# Nanobody substitutions against a Campylobacterales toxin-antitoxin protein

The target was the cytotoxic translational repressor of a toxin-antitoxin stability system from Campylobacterales.

Target sequence: MYSIETLEEVEDDLLLLPKEVLVEALAYFDKYKTNPFQYSQPLENKGGRDLRGCRKTYIANATYRIILQVEKGVAKIVSIICVGERNNMDAYNTAHARLNLQK

Starting nanobody (VHH), numbered sequentially along the chain: QVQLVESGGGVVQPGRSLRLSCAASGSNFRELLAGWYRQAPGKQRELVASIISSDDATNYADSVKGRFTISRDNSKNTMYLQMNSLKPEDTAVYYCYAFILIKGSGGRLIVNIYWGQGTQVTVSS

Predicted structure:
Amino acid sequence: MYSIETLEEVEDDLLLLPKEVLVEALAYFDKYKTNPFQYSQPLENKGGRDLRGCRKTYIANATYRIILQVEKGVAKIVSIICVGERNNMDAYNTAHARLNLQK
Amino acid sequence: QVQLVESGGGVVQPGRSLRLSCAASGSNFRELLAGWYRQAPGKQRELVASIISSDDATNYADSVKGRFTISRDNSKNTMYLQMNSLKPEDTAVYYCYAFILIKGSGGRLIVNIYWGQGTQVTVSS
Repeated sequence: MYSIETLEEVEDDLLLLPKEVLVEALAYFDKYKTNPFQYSQPLENKGGRDLRGCRKTYIANATYRIILQVEKGVAKIVSIICVGERNNMDAYNTAHARLNLQK
Repeated sequence: QVQLVESGGGVVQPGRSLRLSCAASGSNFRELLAGWYRQAPGKQRELVASIISSDDATNYADSVKGRFTISRDNSKNTMYLQMNSLKPEDTAVYYCYAFILIKGSGGRLIVNIYWGQGTQVTVSS
């Protein structure tokens, strides 16, 4: 099974979600433990953003997204990078910025 | 590590009340969402009530609305389910659960769901 981790910034992402969206996001985090690939889709690298290796899950009738990475190797880890609205590219821009700051 | 422990179950007559408690123990954790599920013999586990830790917003199954009240006491890390006007249909094992963040290493948080072991509630004449 995969362990589920988040970036520290994701705590605030989750606290800002509408109640119904938060419940759905947490349900997906639990699903990722058994098979993150079944419950997510790959992201493509677009517009100079390096999001290769990231995956997404649409929630709340595709109005919100979970952005995640799946760590390959000895440890099985799903890292939640951000959770946010699909509109205005908010989650994509947020994920890109957060991943660059970790470098 | 986080542990959840339920208490307060028992056998009561229809129309009476019970109060369930769920105490969370552990260190350096933040609860995001908590609540109660129940499972009657031969049935699937069903959500009874939930509470969001940031603003105490609550949600209830239709079958318990107006009779059950979920609440929290943050000073004791304890969640409660007040069950009034109990009916035989409320007979089940009641499980508390919580989605919890724990500080990990490297600026990361670990998120997981935790379950209590359950407490039996029996409503019969």

All structures and changes in binding were computed predictions, and none was measured in the lab.

Design 1. As long as the binder carried phenylalanine in place of Leu33, isoleucine in place of Phe99 and glutamine in place of Arg108, it was predicted to bind far more weakly than the starting design, which remained the current lead. Leu33 in CDR1 and Phe99 in CDR3 had both rested against target Leu26. Arg108, also in CDR3, had formed a salt bridge with target Glu5, lain against Leu7 and hydrogen-bonded to Ser79. The variant could not be placed reliably, so lost charge and disturbed hydrophobic packing were only possible causes.

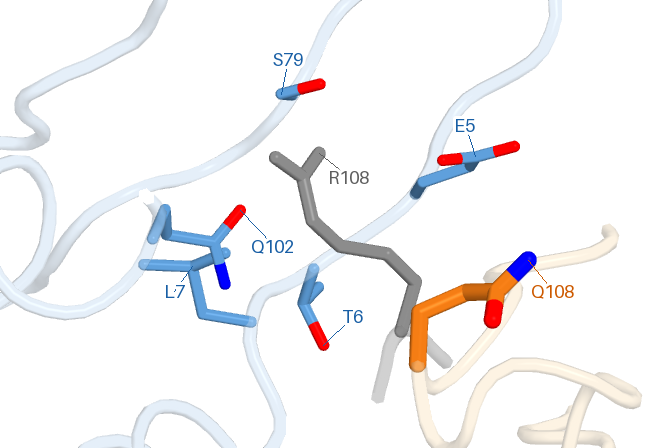
Glutamine (orange) in place of binder Arg108 (gray), with target residues including Glu5, Leu7 and Ser79 in blue. Only one of the repeated predictions is pictured each time, with dashes for its possible hydrogen bonds; the text counts only contacts that most of the models share.

Design 2. What threonine in place of Leu109, glutamate in place of Ile110 and tryptophan in place of Ile113 produced was much weaker predicted binding than the current lead's. Within CDR3, Thr109 kept the backbone hydrogen bond to target Thr6 but lost leucine's packing against Glu8 and Glu11. Glu110 only grazed target Ile4 and Glu5, where like charges may have repelled. Trp113 gained contact with target Asp30, while binder Val111 stopped packing against target Ile4.

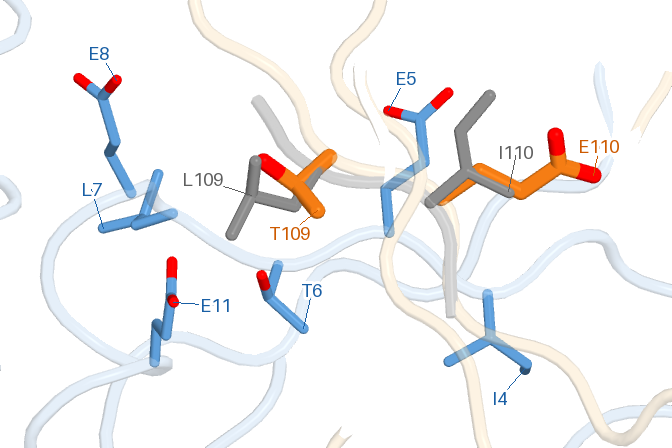
Threonine in place of binder Leu109 and glutamate in place of Ile110, with target Glu5, Thr6, Glu8 and Glu11.

Design 3. With glutamine in place of both Arg30 and Arg108, and glycine in place of Leu33, the modelled complex seemed far more loosely bound than the current lead. No dependable structure emerged. The arginines had formed salt bridges with target Glu11 and Glu5, which neutral glutamine cannot do, and glycine had no side chain to cover target Val23 and Leu26. Any of these losses could have mattered.

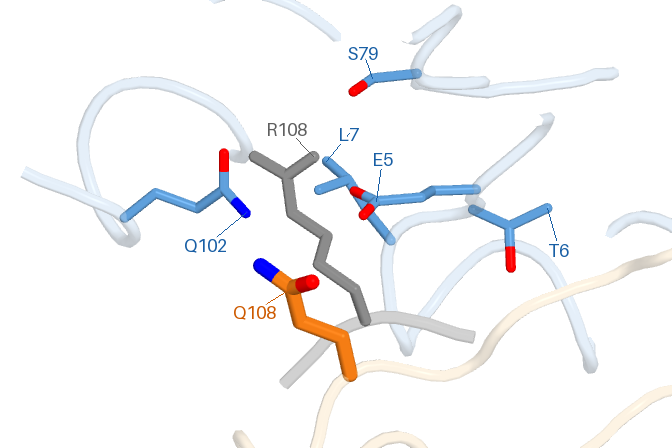
Glutamine in place of binder Arg108, with target Glu5, Leu7 and Ser79.

Design 4. The predicted binding verdict on isoleucine in place of Arg30 and leucine in place of both Ile110 and Val111 was steady, and the current lead was kept. Ile30 in CDR1 still touched target Glu11 without the salt bridge, and Leu110 settled against target Glu5. Leu111 preserved the backbone hydrogen bond to target Ile4 and the packing against Ile4 and Phe29. The charge of binder Arg30 therefore looked dispensable, unless the leucines had compensated.

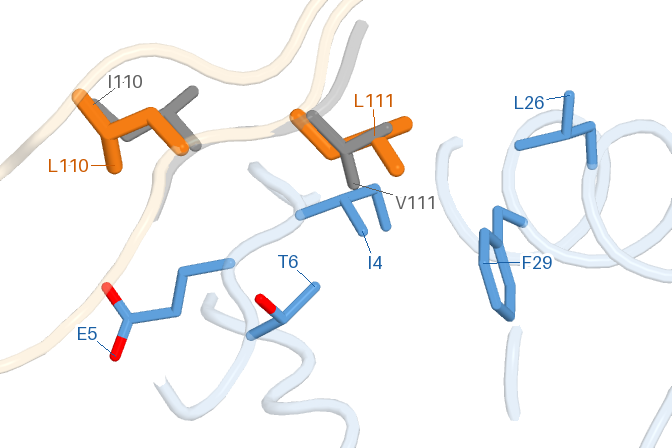
Leucine in place of binder Val111 and Ile110, with target Ile4, Glu5 and Phe29.

Design 5. Predicted affinity for the variant with aspartate in place of Ile52, methionine in place of Phe99 and glutamine in place of Arg108 fell far below the current lead's. Ile52 in CDR2 had lain against target Lys19, and Phe99 against target Leu26, but the new contacts were uncertain. Glutamine at binder position 108 had also appeared in designs 1 and 3, making it a suspect, though never an isolated one.

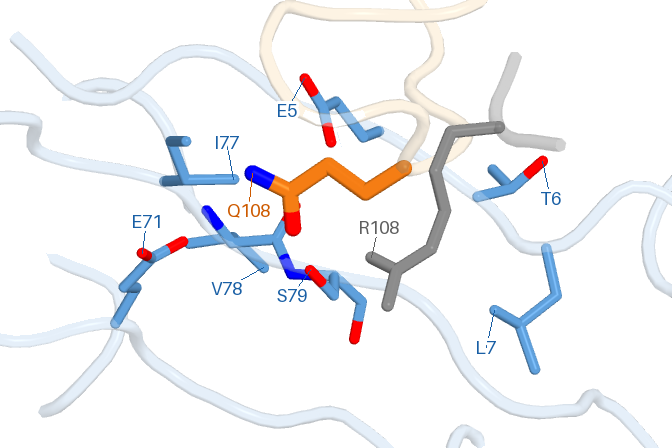
Glutamine in place of binder Arg108, overlaid on the earlier design's pose, with target Glu5, Leu7, Glu71 and Ser79.

Design 6. As long as it included lysine in place of Arg108, asparagine in place of Val111 and aspartate in place of Asn112, the binder was expected to fall far short of the current lead. Its position on the target was unresolved. Lysine kept the charge but lacked arginine's broad hydrogen-bonding group, and polar Asn111 probably suited target Ile4 and Phe29 poorly. Binder Asn112 had hydrogen-bonded to target Lys33, and offering that lysine an opposite charge did not rescue the combination.

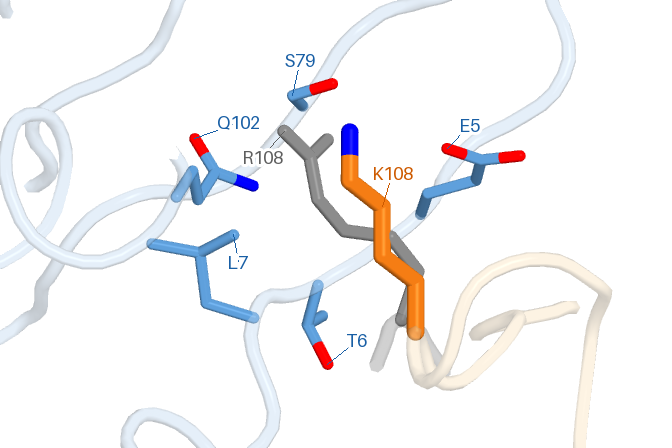
Lysine in place of binder Arg108, with target Glu5, Leu7 and Ser79.

Design 7. What leucine in place of both Ile52 and Phe99, with phenylalanine in place of Leu109, produced was far weaker computed binding than the current lead's. The original residues had touched target Lys19, Leu26, and Glu8 and Glu11, respectively. All the replacements were still hydrophobic, which suggested that shape mattered, but there was no trustworthy complex to show how.

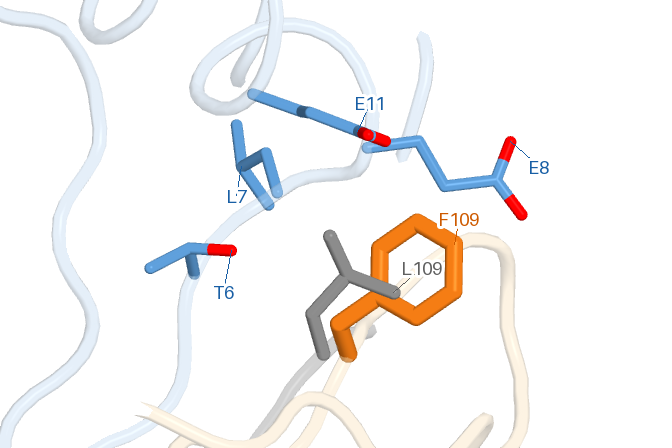
Phenylalanine in place of binder Leu109, with target Thr6, Glu8 and Glu11.

Design 8. With histidine in place of both Gly107 and Leu109, and tyrosine in place of Val111, the modelled complex seemed more tightly bound, and all three substitutions entered the current lead. These CDR3 positions kept their backbone hydrogen bonds to target Glu8, Thr6 and Ile4, along a strand and into the adjoining helix. His107 added packing and a hydrogen bond to target Glu8, while His109 exchanged packing against target Glu11 for a hydrogen bond. Tyr111 still met target Ile4 and Phe29 but also reached Leu26, hydrogen-bonding to its backbone and to Asp30. A ring tipped with a hydroxyl plausibly suited this hydrophobic patch with a polar rim, although its share of the gain could not be separated.

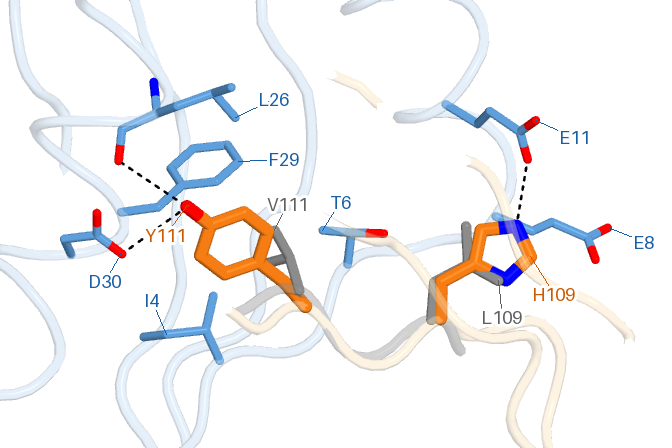
Tyrosine in place of binder Val111 and histidine in place of Leu109, with target Ile4, Glu11, Leu26, Phe29 and Asp30.

Design 9. For serine in place of Arg30, threonine in place of Leu32 and proline in place of Leu33, the predicted binding verdict was much worse than for the current lead. This stretch of CDR1 had supplied the salt bridge to target Glu11 and, mainly through Leu32, packing against target Leu26. No reliable arrangement was found. The smaller side chains may have fallen short, or proline may have distorted the loop.

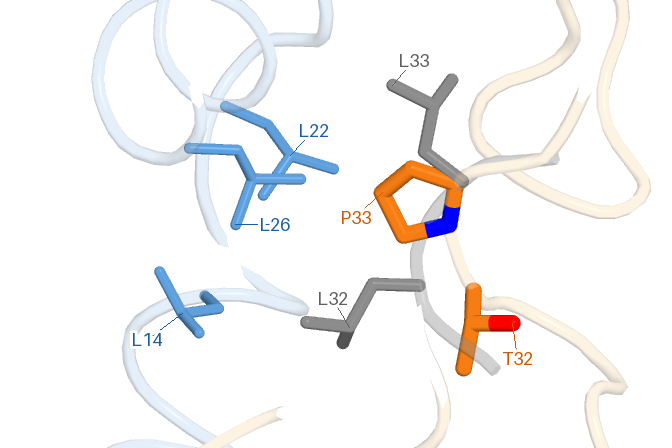
Threonine in place of binder Leu32 and proline in place of Leu33, overlaid on the earlier design's pose, with target Leu14, Leu22 and Leu26.

Design 10. Predicted affinity with asparagine in place of Leu32, proline in place of Leu33 and methionine in place of Tyr111 dropped steeply from the current lead's. The new geometry was uncertain, but all three positions had bordered target Leu26, so its hydrophobic cover probably suffered. Methionine also lacked the hydroxyl with which tyrosine had reached target Asp30.

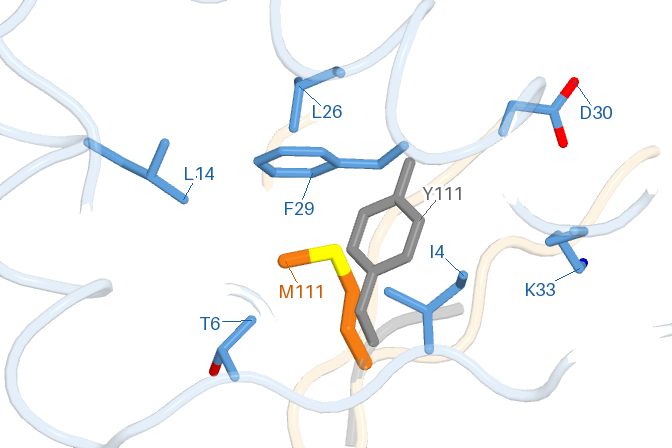
Methionine in place of binder Tyr111, with target Ile4, Leu26, Phe29 and Asp30.

Design 11. As long as isoleucine stood in place of Leu32, phenylalanine in place of Leu101 and tyrosine in place of Ile110, the binder was predicted to trail the current lead by a wide margin. Ile32 met target Leu22 instead of Leu26. In CDR3, Phe101 extended beyond target Glu11 to Thr6 and Leu14, and Tyr110 leaned on target Glu5. Meanwhile, binder Tyr111 lost its hydrogen bond to target Asp30, so the added bulk may have gained contacts at the expense of more useful ones.

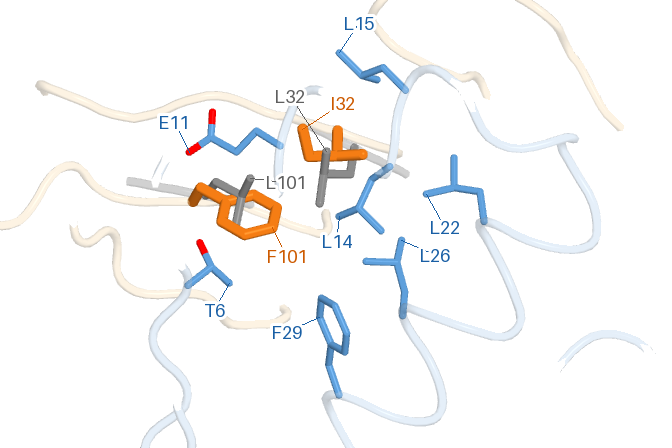
Phenylalanine in place of binder Leu101 and isoleucine in place of Leu32, with target Glu11, Leu14, Leu22 and Leu26.

Design 12. What threonine in place of Arg30, tyrosine in place of Phe99 and leucine in place of His109 produced was tighter predicted binding, and this design became the current lead. Thr30 replaced the salt bridge to target Glu11 with a hydrogen bond and also touched Leu15, fitting roles for its hydroxyl and methyl groups. Tyr99 stayed against target Leu26 and added a hydrogen bond to Asp30, while the restored Leu109 again lay against target Glu8 and Glu11. Elsewhere, binder Leu32 reached target Leu15, the backbone of binder Thr58 bonded to target Lys19, and binder Lys103 formed a salt bridge with target Glu8. No substitution could be credited alone.

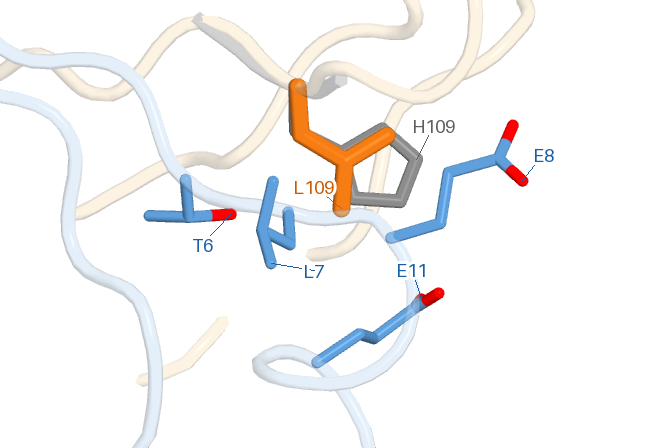
Leucine in place of binder His109, with target Thr6, Glu8 and Glu11.

Design 13. With serine in place of Thr30, phenylalanine in place of Tyr99 and glutamine in place of Leu109, the computed complex seemed much more loosely bound than the current lead. Ser30 made no lasting contact, perhaps for want of the methyl group, and Phe99 touched target Leu26 and Phe29 but could not hydrogen-bond to Asp30. The backbone of Gln109 paired with target Glu8 instead of Thr6, suggesting that CDR3 had slipped. The bonds recently gained by binder Thr58 and Lys103 also disappeared.

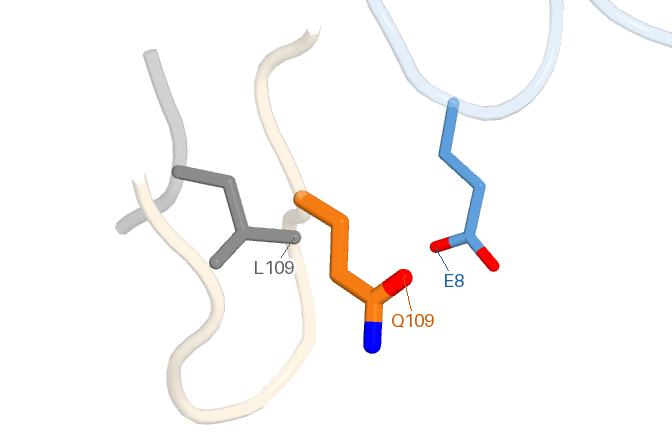
Glutamine in place of binder Leu109, with the earlier binder overlaid on the new pose beside target Glu8.

Design 14. The computed binding verdict on isoleucine in place of Thr30, proline in place of Leu101 and glycine in place of Tyr111 was far worse than on the current lead, and no credible complex emerged. Glycine removed the ring that had met target Ile4, Leu26, Phe29 and Lys33, while proline may have bent CDR3 where leucine had touched target Glu11. These seemed likelier causes than binder Ile30, which design 4 had tolerated.

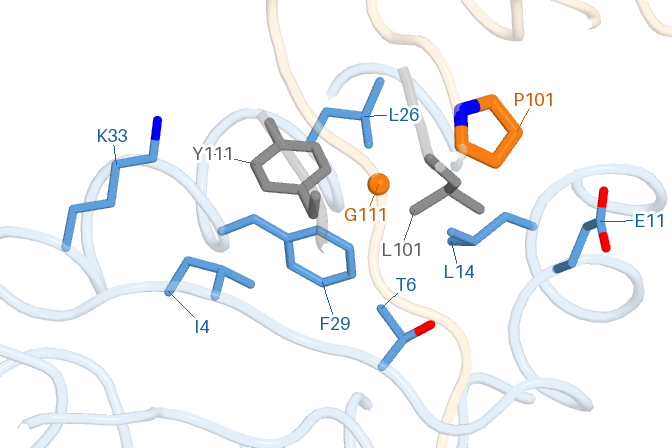
Glycine in place of binder Tyr111 and proline in place of Leu101, overlaid on the earlier design's pose, with target Ile4, Glu11, Leu26 and Phe29.

Design 15. Predicted affinity for the variant with valine in place of Ile52, aspartate in place of Ala57 and histidine in place of Lys103 went up, making it the current lead. In CDR2, Val52 kept contact with target Lys19 but let go of Leu22. Ala57 had only brushed that lysine, whereas Asp57 lay against it and formed a salt bridge. In CDR3, His103 traded a salt bridge with target Glu8 for a hydrogen bond to Glu11. The new charge pair was a plausible contributor, though it was not tested separately.

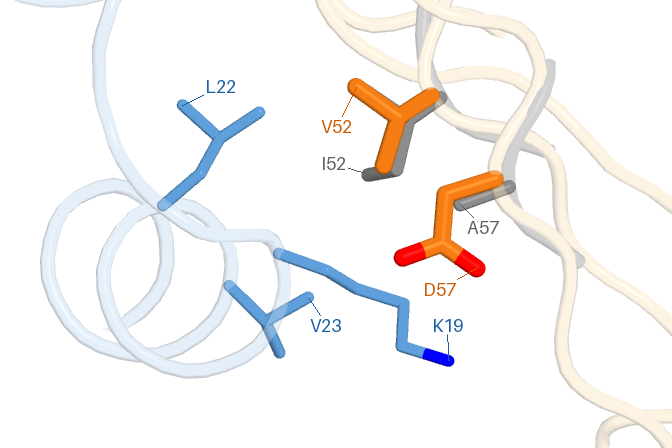
Valine in place of binder Ile52 and aspartate in place of Ala57, with target Lys19, Leu22 and Val23.

Design 16. As long as it had tryptophan in place of Thr30, arginine in place of Tyr99 and isoleucine in place of Leu109, the binder was expected to bind far less well than the current lead. It shifted on the target, and neither Trp30 nor Arg99 held a consistent contact. Ile109 touched target Glu8 but lost the backbone bond to Thr6, and binder Asp57 lost its salt bridge. Tryptophan's bulk, a charge beside target Leu26 or isoleucine's branching near the backbone could each have caused the shift.

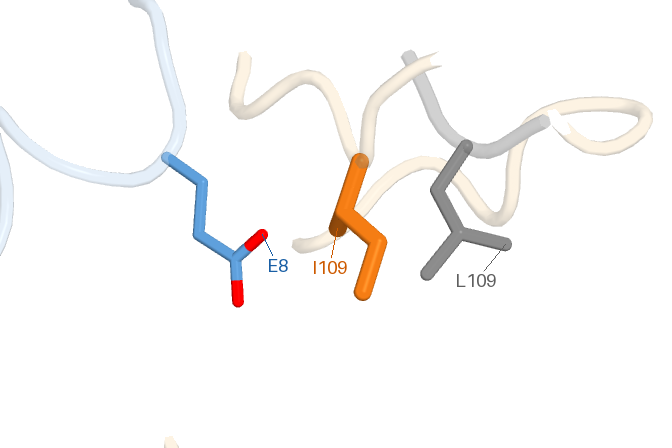
Isoleucine in place of binder Leu109, with the earlier binder overlaid on the new pose beside target Glu8.

Design 17. What glycine in place of Val52, asparagine in place of Tyr111 and valine in place of Ile113 produced was weaker predicted binding than the current lead's. Asn111 held on to target Ile4 but gave up Leu26, Phe29, Asp30 and Lys33, while binder position 113 remained peripheral. Gly52 scarcely reached target Lys19, which lost its salt bridge to binder Asp57 and its bond to Thr58. New hydrogen bonds from that lysine to binder Ser50 and the Asp57 backbone apparently did not compensate.

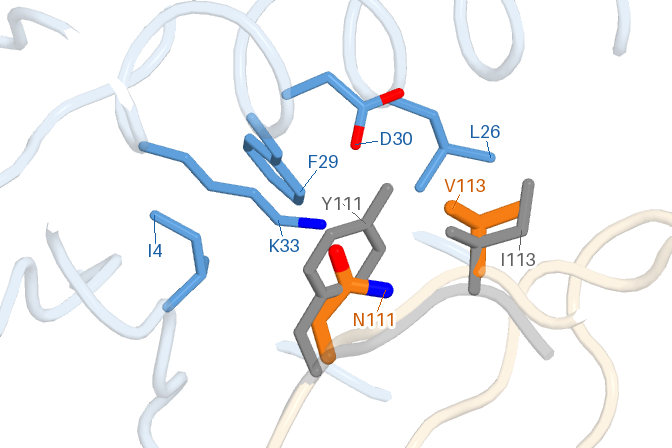
Asparagine in place of binder Tyr111 and valine in place of Ile113, with target Ile4, Leu26, Phe29, Asp30 and Lys33.

Design 15 was the best overall, combining the substitutions retained from designs 8 and 12 with its own. Its interface was modelled with confidence, and it was predicted to bind far better than the starting nanobody.

Final sequence: QVQLVESGGGVVQPGRSLRLSCAASGSNFTELLAGWYRQAPGKQRELVASIVSSDDDTNYADSVKGRFTISRDNSKNTMYLQMNSLKPEDTAVYYCYAYILIHGSGHRLIYNIYWGQGTQVTVSS

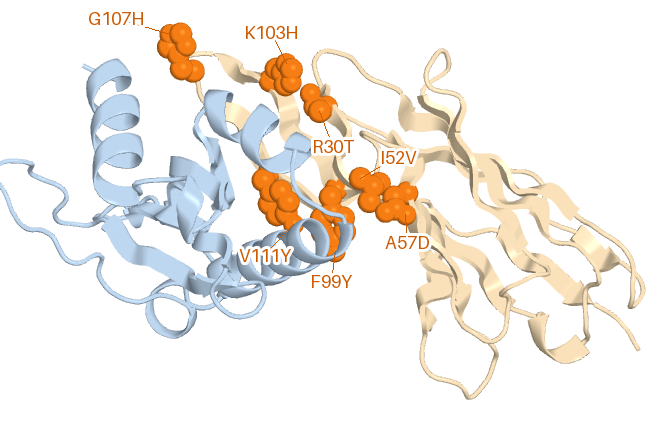
The whole final complex, with the target in pale blue, the binder in pale orange and side chains that differ from the start as orange spheres.

The predictions favored a CDR3 whose backbone paired with target Ile4, Thr6 and Glu8 through binder positions 111, 109 and 107. The preferred side chains were tyrosine at 111, spanning the hydrophobic patch and reaching target Asp30, leucine at 109, where histidine was also tolerated, and histidine at 107. Every lead kept an aromatic residue at 99 against target Leu26, along with binder Leu101, Asn112 and Arg108, whose salt bridge in the final model was to target Glu71 instead of Glu5.

Around that core, they favored a small hydrogen-bonding threonine at binder position 30 and histidine at 103 for target Glu11, and leucines at 32 and 33 for the target's helical leucines. Target Lys19 was best served by an aliphatic residue at binder position 52 and aspartate at 57. They disfavored combinations that replaced Arg108, removed the ring at 99 or 111, put proline into a contacting loop, or placed threonine, phenylalanine, glutamine or isoleucine at 109. Because substitutions always came in groups, each single-position preference remained an inference.